# Designing a minibinder against an Rv2258c-like winged HTH domain protein

The target was the S-adenosylmethionine-dependent methyltransferase Rv2258c-like winged HTH domain-containing protein.

Target sequence: MDAKKVEACVDRLFNAMNAGMSCLNLYVGHRLGLFQALADAGSATSHDISHRAGTVERYVREWLECMTAGRYLTHDADSELLSLPEEHTAALLAPDSPSSAIGVMGWVPSFASVAVLPIENPQSRFYRLNP

Starting binder: GRRRRRLRLRGRGPSDYFRFQFQTFYNLAAGADEDDDDDEDDEEVQELRELAKQLFNTDDAELAGELLPKIIELIISVMKKN

Folding the sequences together gives this model.
Amino acid sequence: MDAKKVEACVDRLFNAMNAGMSCLNLYVGHRLGLFQALADAGSATSHDISHRAGTVERYVREWLECMTAGRYLTHDADSELLSLPEEHTAALLAPDSPSSAIGVMGWVPSFASVAVLPIENPQSRFYRLNP
Amino acid sequence: GRRRRRLRLRGRGPSDYFRFQFQTFYNLAAGADEDDDDDEDDEEVQELRELAKQLFNTDDAELAGELLPKIIELIISVMKKN
């Protein structure tokens, strides 16, 4: 049993699960116009973005952290400005971009048990499922 | 709480990314913390909390598939200003 090979397989599983959760978070952002608000602003704070999109800032802040961690956005820690790079705007907002395929919630039924992915191993590194 | 005062970026590997992405979705679905009691009067937030608890505690894939679209639409509705 090679522990390094086991860890590599686990890492691949987590990457796949991250992609699934990213799809859900990307879809929420698209439905709320958050990507468009970012593109229109150029660079902006979480308060500016939420105001532009007509959304509640404390939830938008959570979404922005997620998108920055996923490398969809850039964040300047000194100014707290977030921006959507021009290349990412093209990929996510252009009419023929992959975002139109991700915006289709057809993938959600394929992930029918997303929230319970470690079903037979509740003690996995998977955290914060308990209320 | 105030523990997340700024955009705090954690997660460097795939497993940290999954935890962060999942925590974000959970926070959107169930609320960031229970100290936000002013939302107790909001029927949509309370319904979102209830459905999220069901989703995260079920191992029934058919139920999860029924709940997830409803939860997503509630998240979208809750995130919009009235």

All structures and binding effects here are computed estimates, which only experiments could confirm.

## Trial 1: T24K and F25S

Both replacements fell in the binder's first helix, where T24 rested against target C66 and F25 against target M21 and L24. Computed binding went down.

K24 formed salt bridges with target E62 and E65, while S25 hydrogen-bonded to target N25 but let go of L24. Binder N27 also lost its hydrogen bond to target E62. The new polar contacts probably could not repay the loss of nonpolar packing, though neither replacement was tested alone.

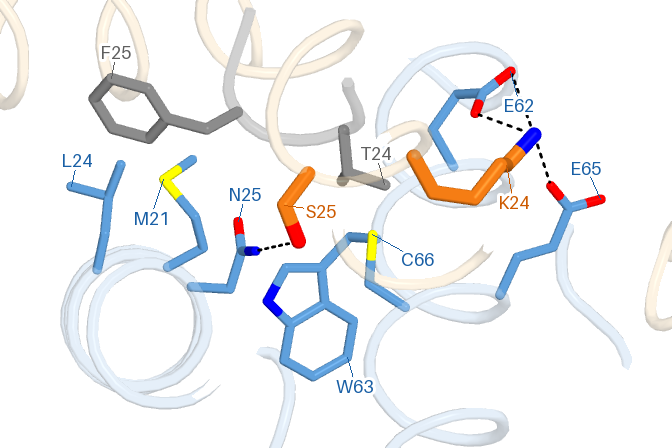
T24K and F25S near target M21, L24, N25, E62, E65 and C66, with old side chains gray, new ones orange and target residues blue. In every panel, a dashed line is a polar contact in that particular model; the text counts only contacts that most of the models share.

## Trial 2: F25L and I76V

Binder F25 covered target M21 and L24, and I76, in the third helix, lay against target R31 and L32. The pair scored below the working design.

V76 kept both partners, but L25 reached only target M21. Both side chains stayed hydrophobic, so their smaller size was the likely problem.

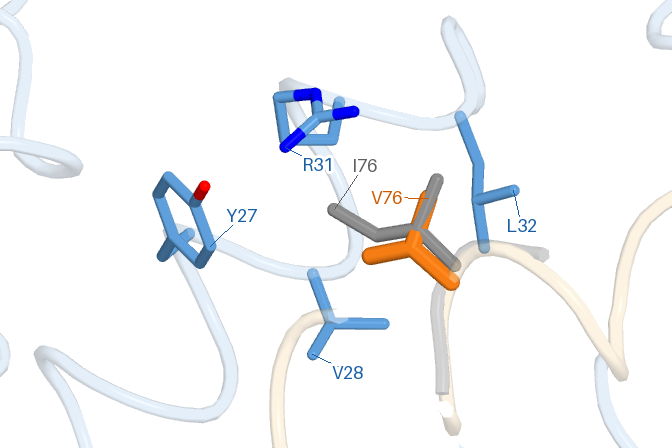
I76V beside target Y27, V28, R31 and L32.

## Trial 3: F25H

Histidine replaced the binder phenylalanine over target M21 and L24. The modelled interface deteriorated sharply.

H25 touched the same residues, so lost contacts did not explain the drop. A polar ring is probably costly to bury against methionine and leucine. Together with the serine and leucine variants, this suggested a need for both bulk and hydrophobicity.

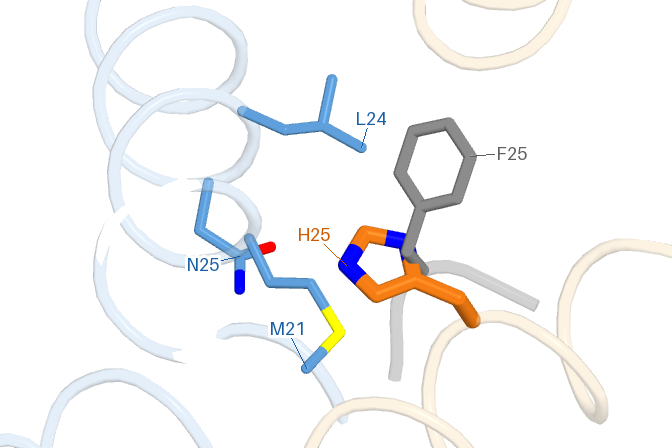
F25H with target M21, L24 and N25.

## Trial 4: Y17P and F22V

In the binder's first helix, Y17 contacted target N18, A69 and G70, and F22 contacted target M21 and L129. The replacements were predicted to be harmless but brought no gain and were not kept.

P17 only grazed target N18, as V22 did M21. Apparently neither aromatic ring was essential, although opposing effects could have cancelled.

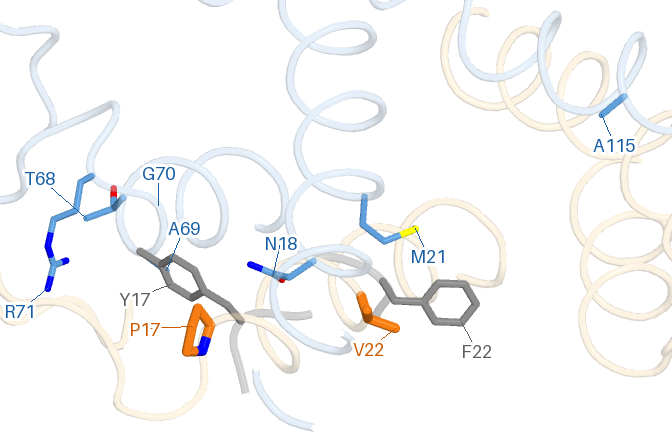
Y17P and F22V near target N18, M21, A69 and G70.

## Trial 5: R6N and E73D

R6, in the binder's N-terminal loop, made a salt bridge with target E80, and E73, in the third helix, made one with target R31. Together the replacements were expected to hurt.

D73 preserved its bridge, but N6 found no lasting partner. The binder shifted, and its F22 left target M21. Losing the arginine's charge pairing was a plausible cause, though the shorter aspartate may have contributed.

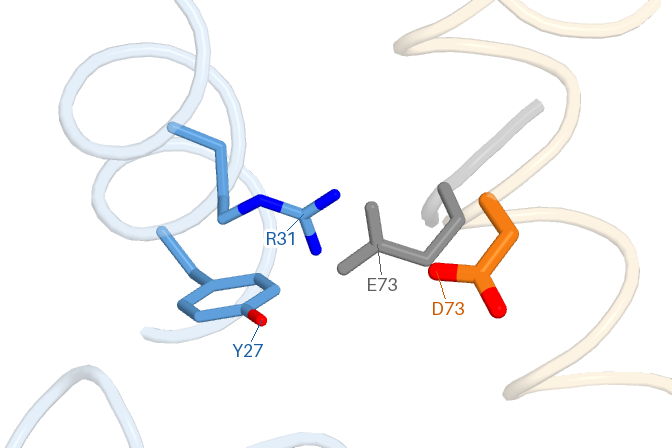
E73D next to target Y27 and R31.

## Trial 6: F18W, K53M and N57F

Binder F18, in the first helix, nestled among target F14, M17, N18 and M21. K53 and N57, in the binder's second helix, had no stable target contacts. Computed binding was about unchanged, and the working design stayed.

W18 touched only target F14 and N18, and the other two remained unengaged. The larger ring may have compensated for having fewer partners.

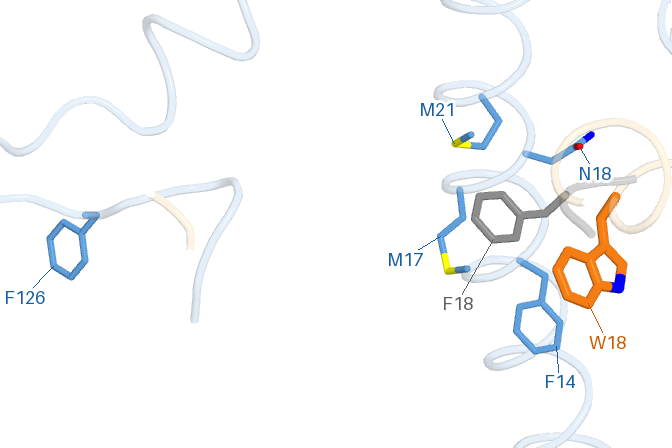
F18W among target F14, M17, N18 and M21.

## Trial 7: F22Y and L68M

Binder F22 met target M21 and L129, while L68, in the third helix, met target L24 and V108. The variant scored about level with the working design and was set aside.

Y22 brushed target M21 and A115, and M68 retained target L24. Binder R4 and L7 picked up target H47 and R61, respectively. Both edited sites seemed to tolerate conservative replacements.

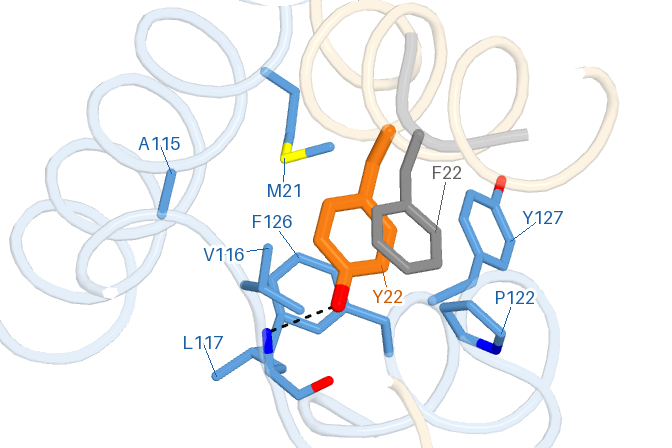
F22Y near target M21, A115 and V116.

## Trial 8: R8L, N57R and P69A

Binder loop residue R8 skimmed target E65, while N57 and third-helix P69 made no consistent contact. The combination was predicted to be very harmful.

L8 and R57 had no partners, and A69 just reached target S113. The binder moved, separating its L7, F22 and F25 from target E65, M21 and L24, respectively. That disturbance probably caused the drop, but it could not be traced to one replacement.

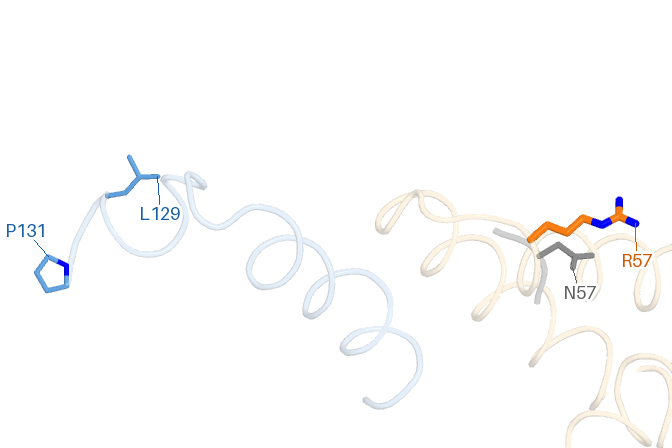
N57R with target L129 and P131.

## Trial 9: Y17A

This replacement removed the binder's first-helix ring that lay against target N18, A69 and G70. Computed binding went up, and the variant became the working design.

A17 made only glancing contact with target N18, so no new interaction explained the gain. Alanine favors helices and may have steadied this one. Proline, which also removed the ring but gave no gain alongside F22V, generally suits helices less well.

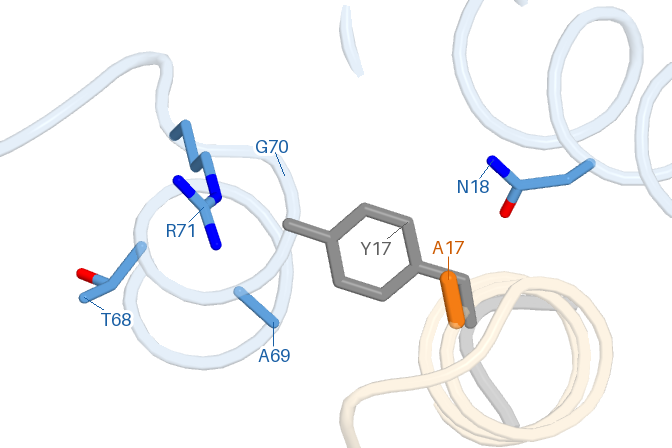
Y17A beside target N18, A69 and G70.

## Trial 10: R19L, A32N and I75Y

I75, in the binder's third helix, sat against target V28, while first-helix R19 and loop residue A32 had no regular partners. The variant scored far below the working design.

Y75 left target V28 and only grazed Y59, L19 brushed target N18, and N32 stayed free. The binder shifted, with its F18, Q21 and F25 each losing a contact. Tyrosine may have been too bulky for the isoleucine's place, though the other replacements could share the blame.

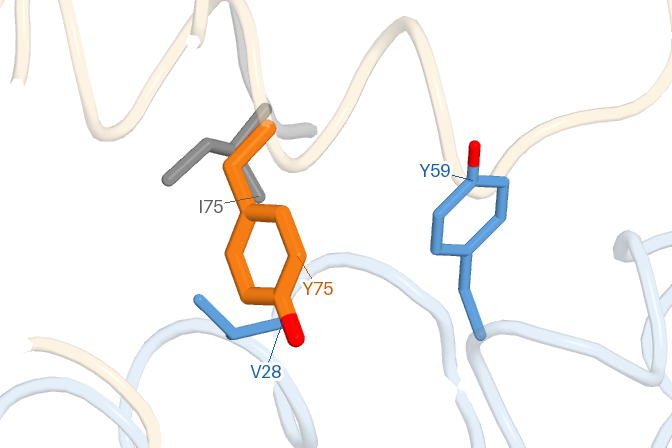
I75Y with target V28 and Y59.

## Trial 11: R6Y, Q23M and T58F

Binder R6 paired with target E80 and hydrogen-bonded to the backbone of target A77. The binder's first-helix Q23 and loop residue T58 were unengaged. Computed binding went down steeply.

None of the new side chains held onto the target, and the binder changed position. As with R6N, losing the arginine was a likely contributor.

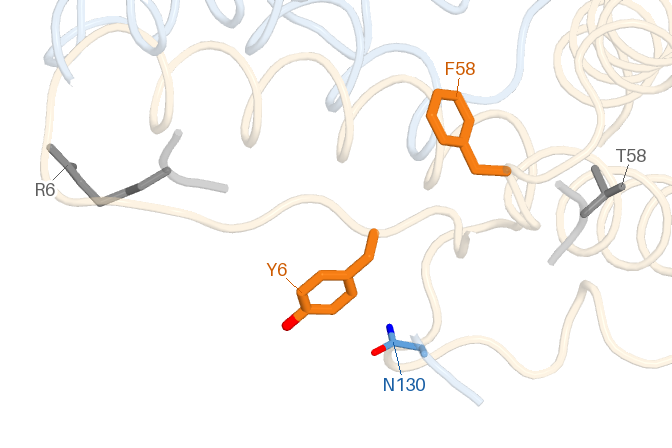
R6Y and T58F with target N130, the old binder overlaid on the new pose.

## Trial 12: R4L, D37Q and K81V

All three sat in binder loops. R4 made a backbone hydrogen bond to target R61, bringing like charges close, D37 had no lasting contact, and K81 lay along target G54 and T55. The modelled interface improved, and all three were carried forward.

L4 now leaned on target R61, V81 kept a backbone hydrogen bond with target G54 and added V56, and Q37 remained free. In the shifted pose, binder R6 traded target E80 for E62. Relief of charge repulsion and extra nonpolar contact may both have helped.

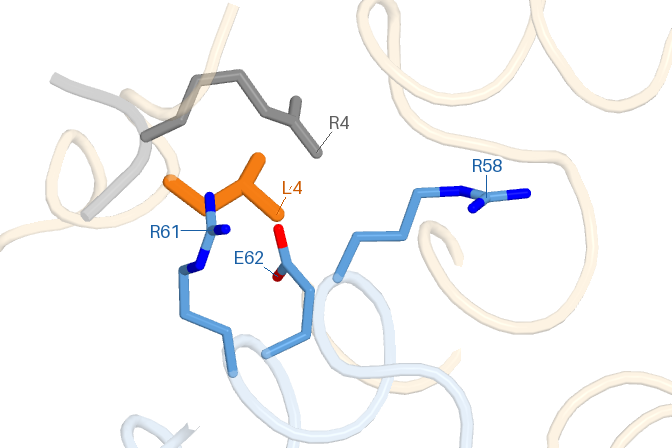
R4L near target R58, R61 and E62.

## Trial 13: G11V and D38I

Neither of these binder loop residues had a steady hold on the target. The pair was predicted to be helpful and joined the working design.

I38 settled against target V56 and Y59, while V11 stayed unengaged. Binder R2 and R3 gained backbone hydrogen bonds to target E80, and L4 moved from target R61 to L64, although binder D39 lost target R58 and Y59. The new hydrophobic contact was the simplest explanation, but valine might also have stiffened the N-terminal loop.

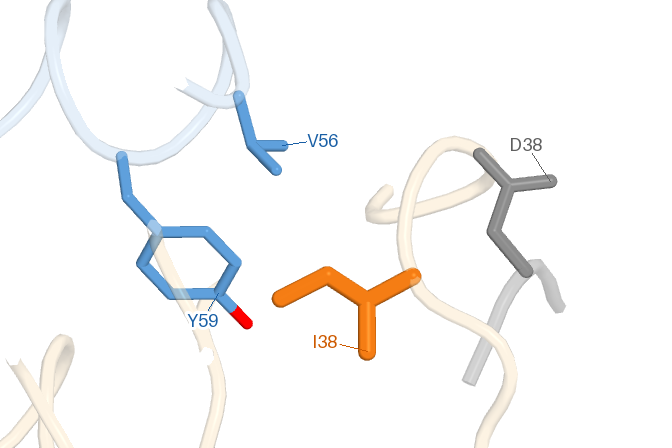
D38I beside target V56 and Y59, with the old binder superimposed on the new pose.

## Trial 14: R6Y

By now, binder R6 formed salt bridges with target E62 and E65. Replacing it alone sent computed binding down.

Y6 scarcely reached target E65, and binder R2 and R3 lost contacts with target E80 and H47, respectively. This acidic patch apparently favored a positive side chain, which may also have held the neighboring loop in place.

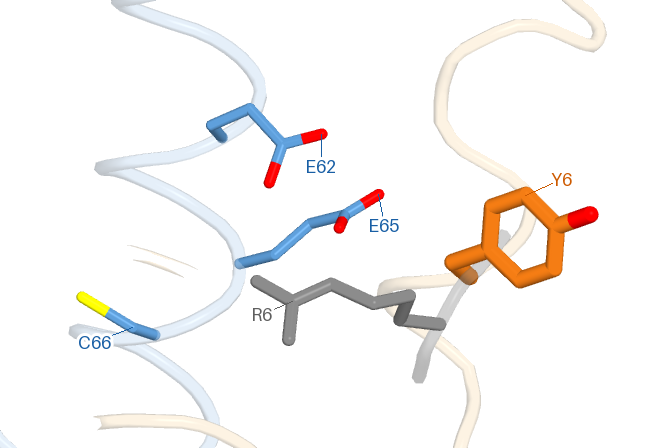
R6Y near target E62, E65 and C66.

## Trial 15: L7M and Y26R

Binder loop residue L7 fitted among target E65, T68, A69 and H75, while first-helix Y26 had no persistent contact. The replacements were expected to hurt.

M7 exchanged target T68 and A69 for L64 and L82, and R26 found no partner. Binder R2 and R3 lost their backbone hydrogen bonds to target E80. The longer methionine may have displaced the loop, though an effect of R26 could not be excluded.

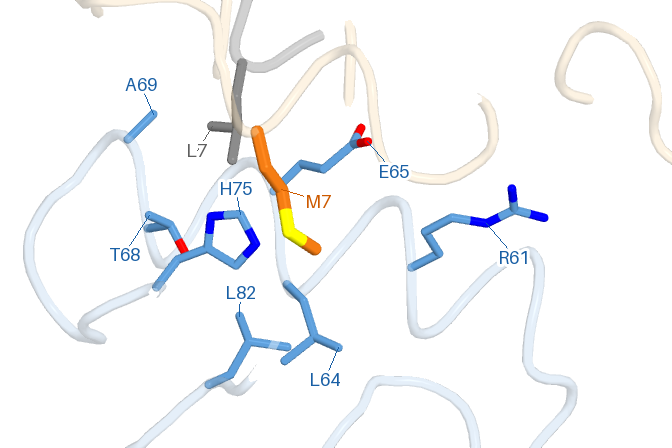
L7M among target L64, E65, T68, A69, H75 and L82.

## Trial 16: Q23N and Q37A

Binder Q23 was unengaged, but Q37 now ran along target V56, E57 and R58, hydrogen-bonding to the last two. The modelled interface deteriorated.

N23 reached target P122, whereas A37 merely brushed target R58, and the binder's N-terminal contacts rearranged. Alanine lacks glutamine's hydrogen-bonding amide, which probably accounted for the loss.

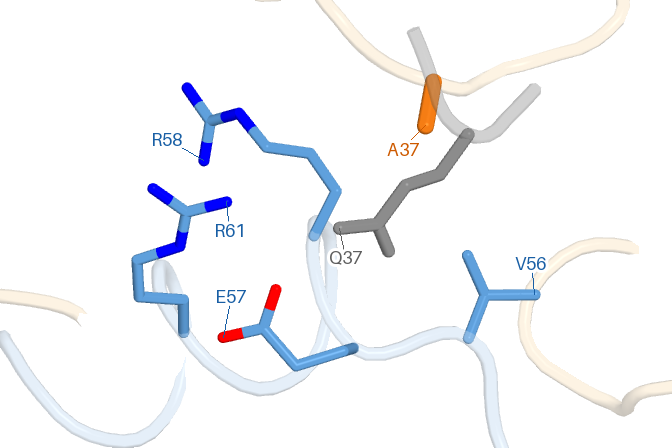
Q37A beside target V56, E57 and R58.

## Trial 17: N57A

N57, in the binder's second helix, had no stable target partner. The replacement was predicted to be harmless, and the working design was left as it was.

A57 made no contact either, suggesting that this side chain contributed little to the interface.

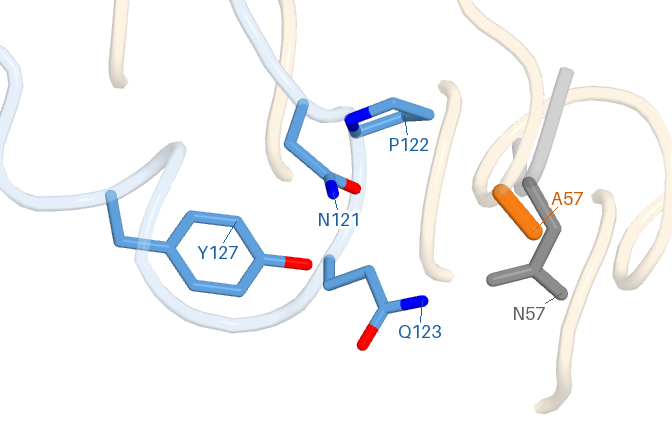
N57A with target N121, P122, Q123 and Y127.

## Trial 18: Q21K and F22M

In the binder's first helix, Q21 touched target S22 and hydrogen-bonded to target N25 and the C66 backbone, while F22 rested on target M21. The variant scored below the working design.

The binder adopted a different pose, with K21 forming a salt bridge to target E65 and M22 contacting target N18, M21, S22 and C66. Glutamine's hydrogen bonds had probably helped position the helix, though the two effects were not separated.

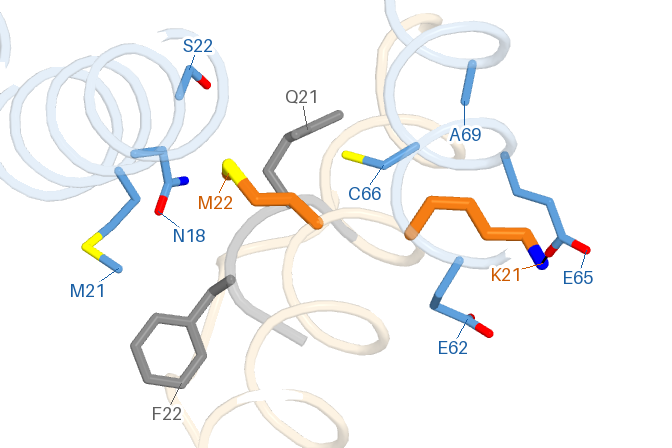
Q21K and F22M near target M21, S22, E65 and C66, with the old binder overlaid on the new pose.

## The best design

The best design came from trial 13 and carried R4L, G11V, Y17A, D37Q, D38I and K81V. Its computed binding was far above that of the start, and its interface was predicted with confidence.

Final binder: GRRLRRLRLRVRGPSDAFRFQFQTFYNLAAGADEDDQIDEDDEEVQELRELAKQLFNTDDAELAGELLPKIIELIISVMKVN

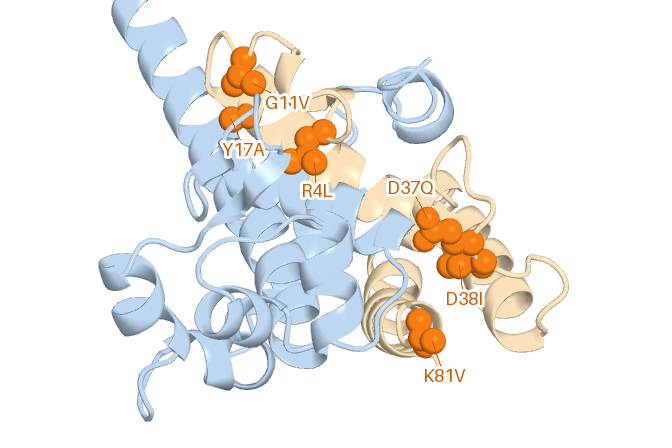
The final complex, with the target pale blue, the binder pale orange and side chains that differ from the start as orange spheres.

## What the predictions favor

In the binder's first helix, the predictions favor a large nonpolar ring at 25 against target M21 and L24, an aromatic at 18 near target F14, and a hydrogen-bonding glutamine at 21 beside target N25. Alanine is preferred to tyrosine at 17, while 22 appears more tolerant. In the third helix, binder I75, I76 and M79 cover target V28 and L32, with binder E73 pairing with target R31.

In the binder's loops, the predictions favor arginine at 6 for target E62 and E65, and leucines at 4 and 7 near target H75. They also favor glutamine at 37 for the backbone of target E57 and R58, and branched hydrophobic residues at 38 and 81 around target V56. Among these positions, only 6, 17 and 25 were changed alone, so the other preferences are less certain.

The models argue against a smaller or polar residue at binder position 25, removing the charge at 6 and, more tentatively, a bulky ring at 75. They also discourage trading established packing or hydrogen bonds for new salt bridges, as happened in the variants with lysine at 21 or 24.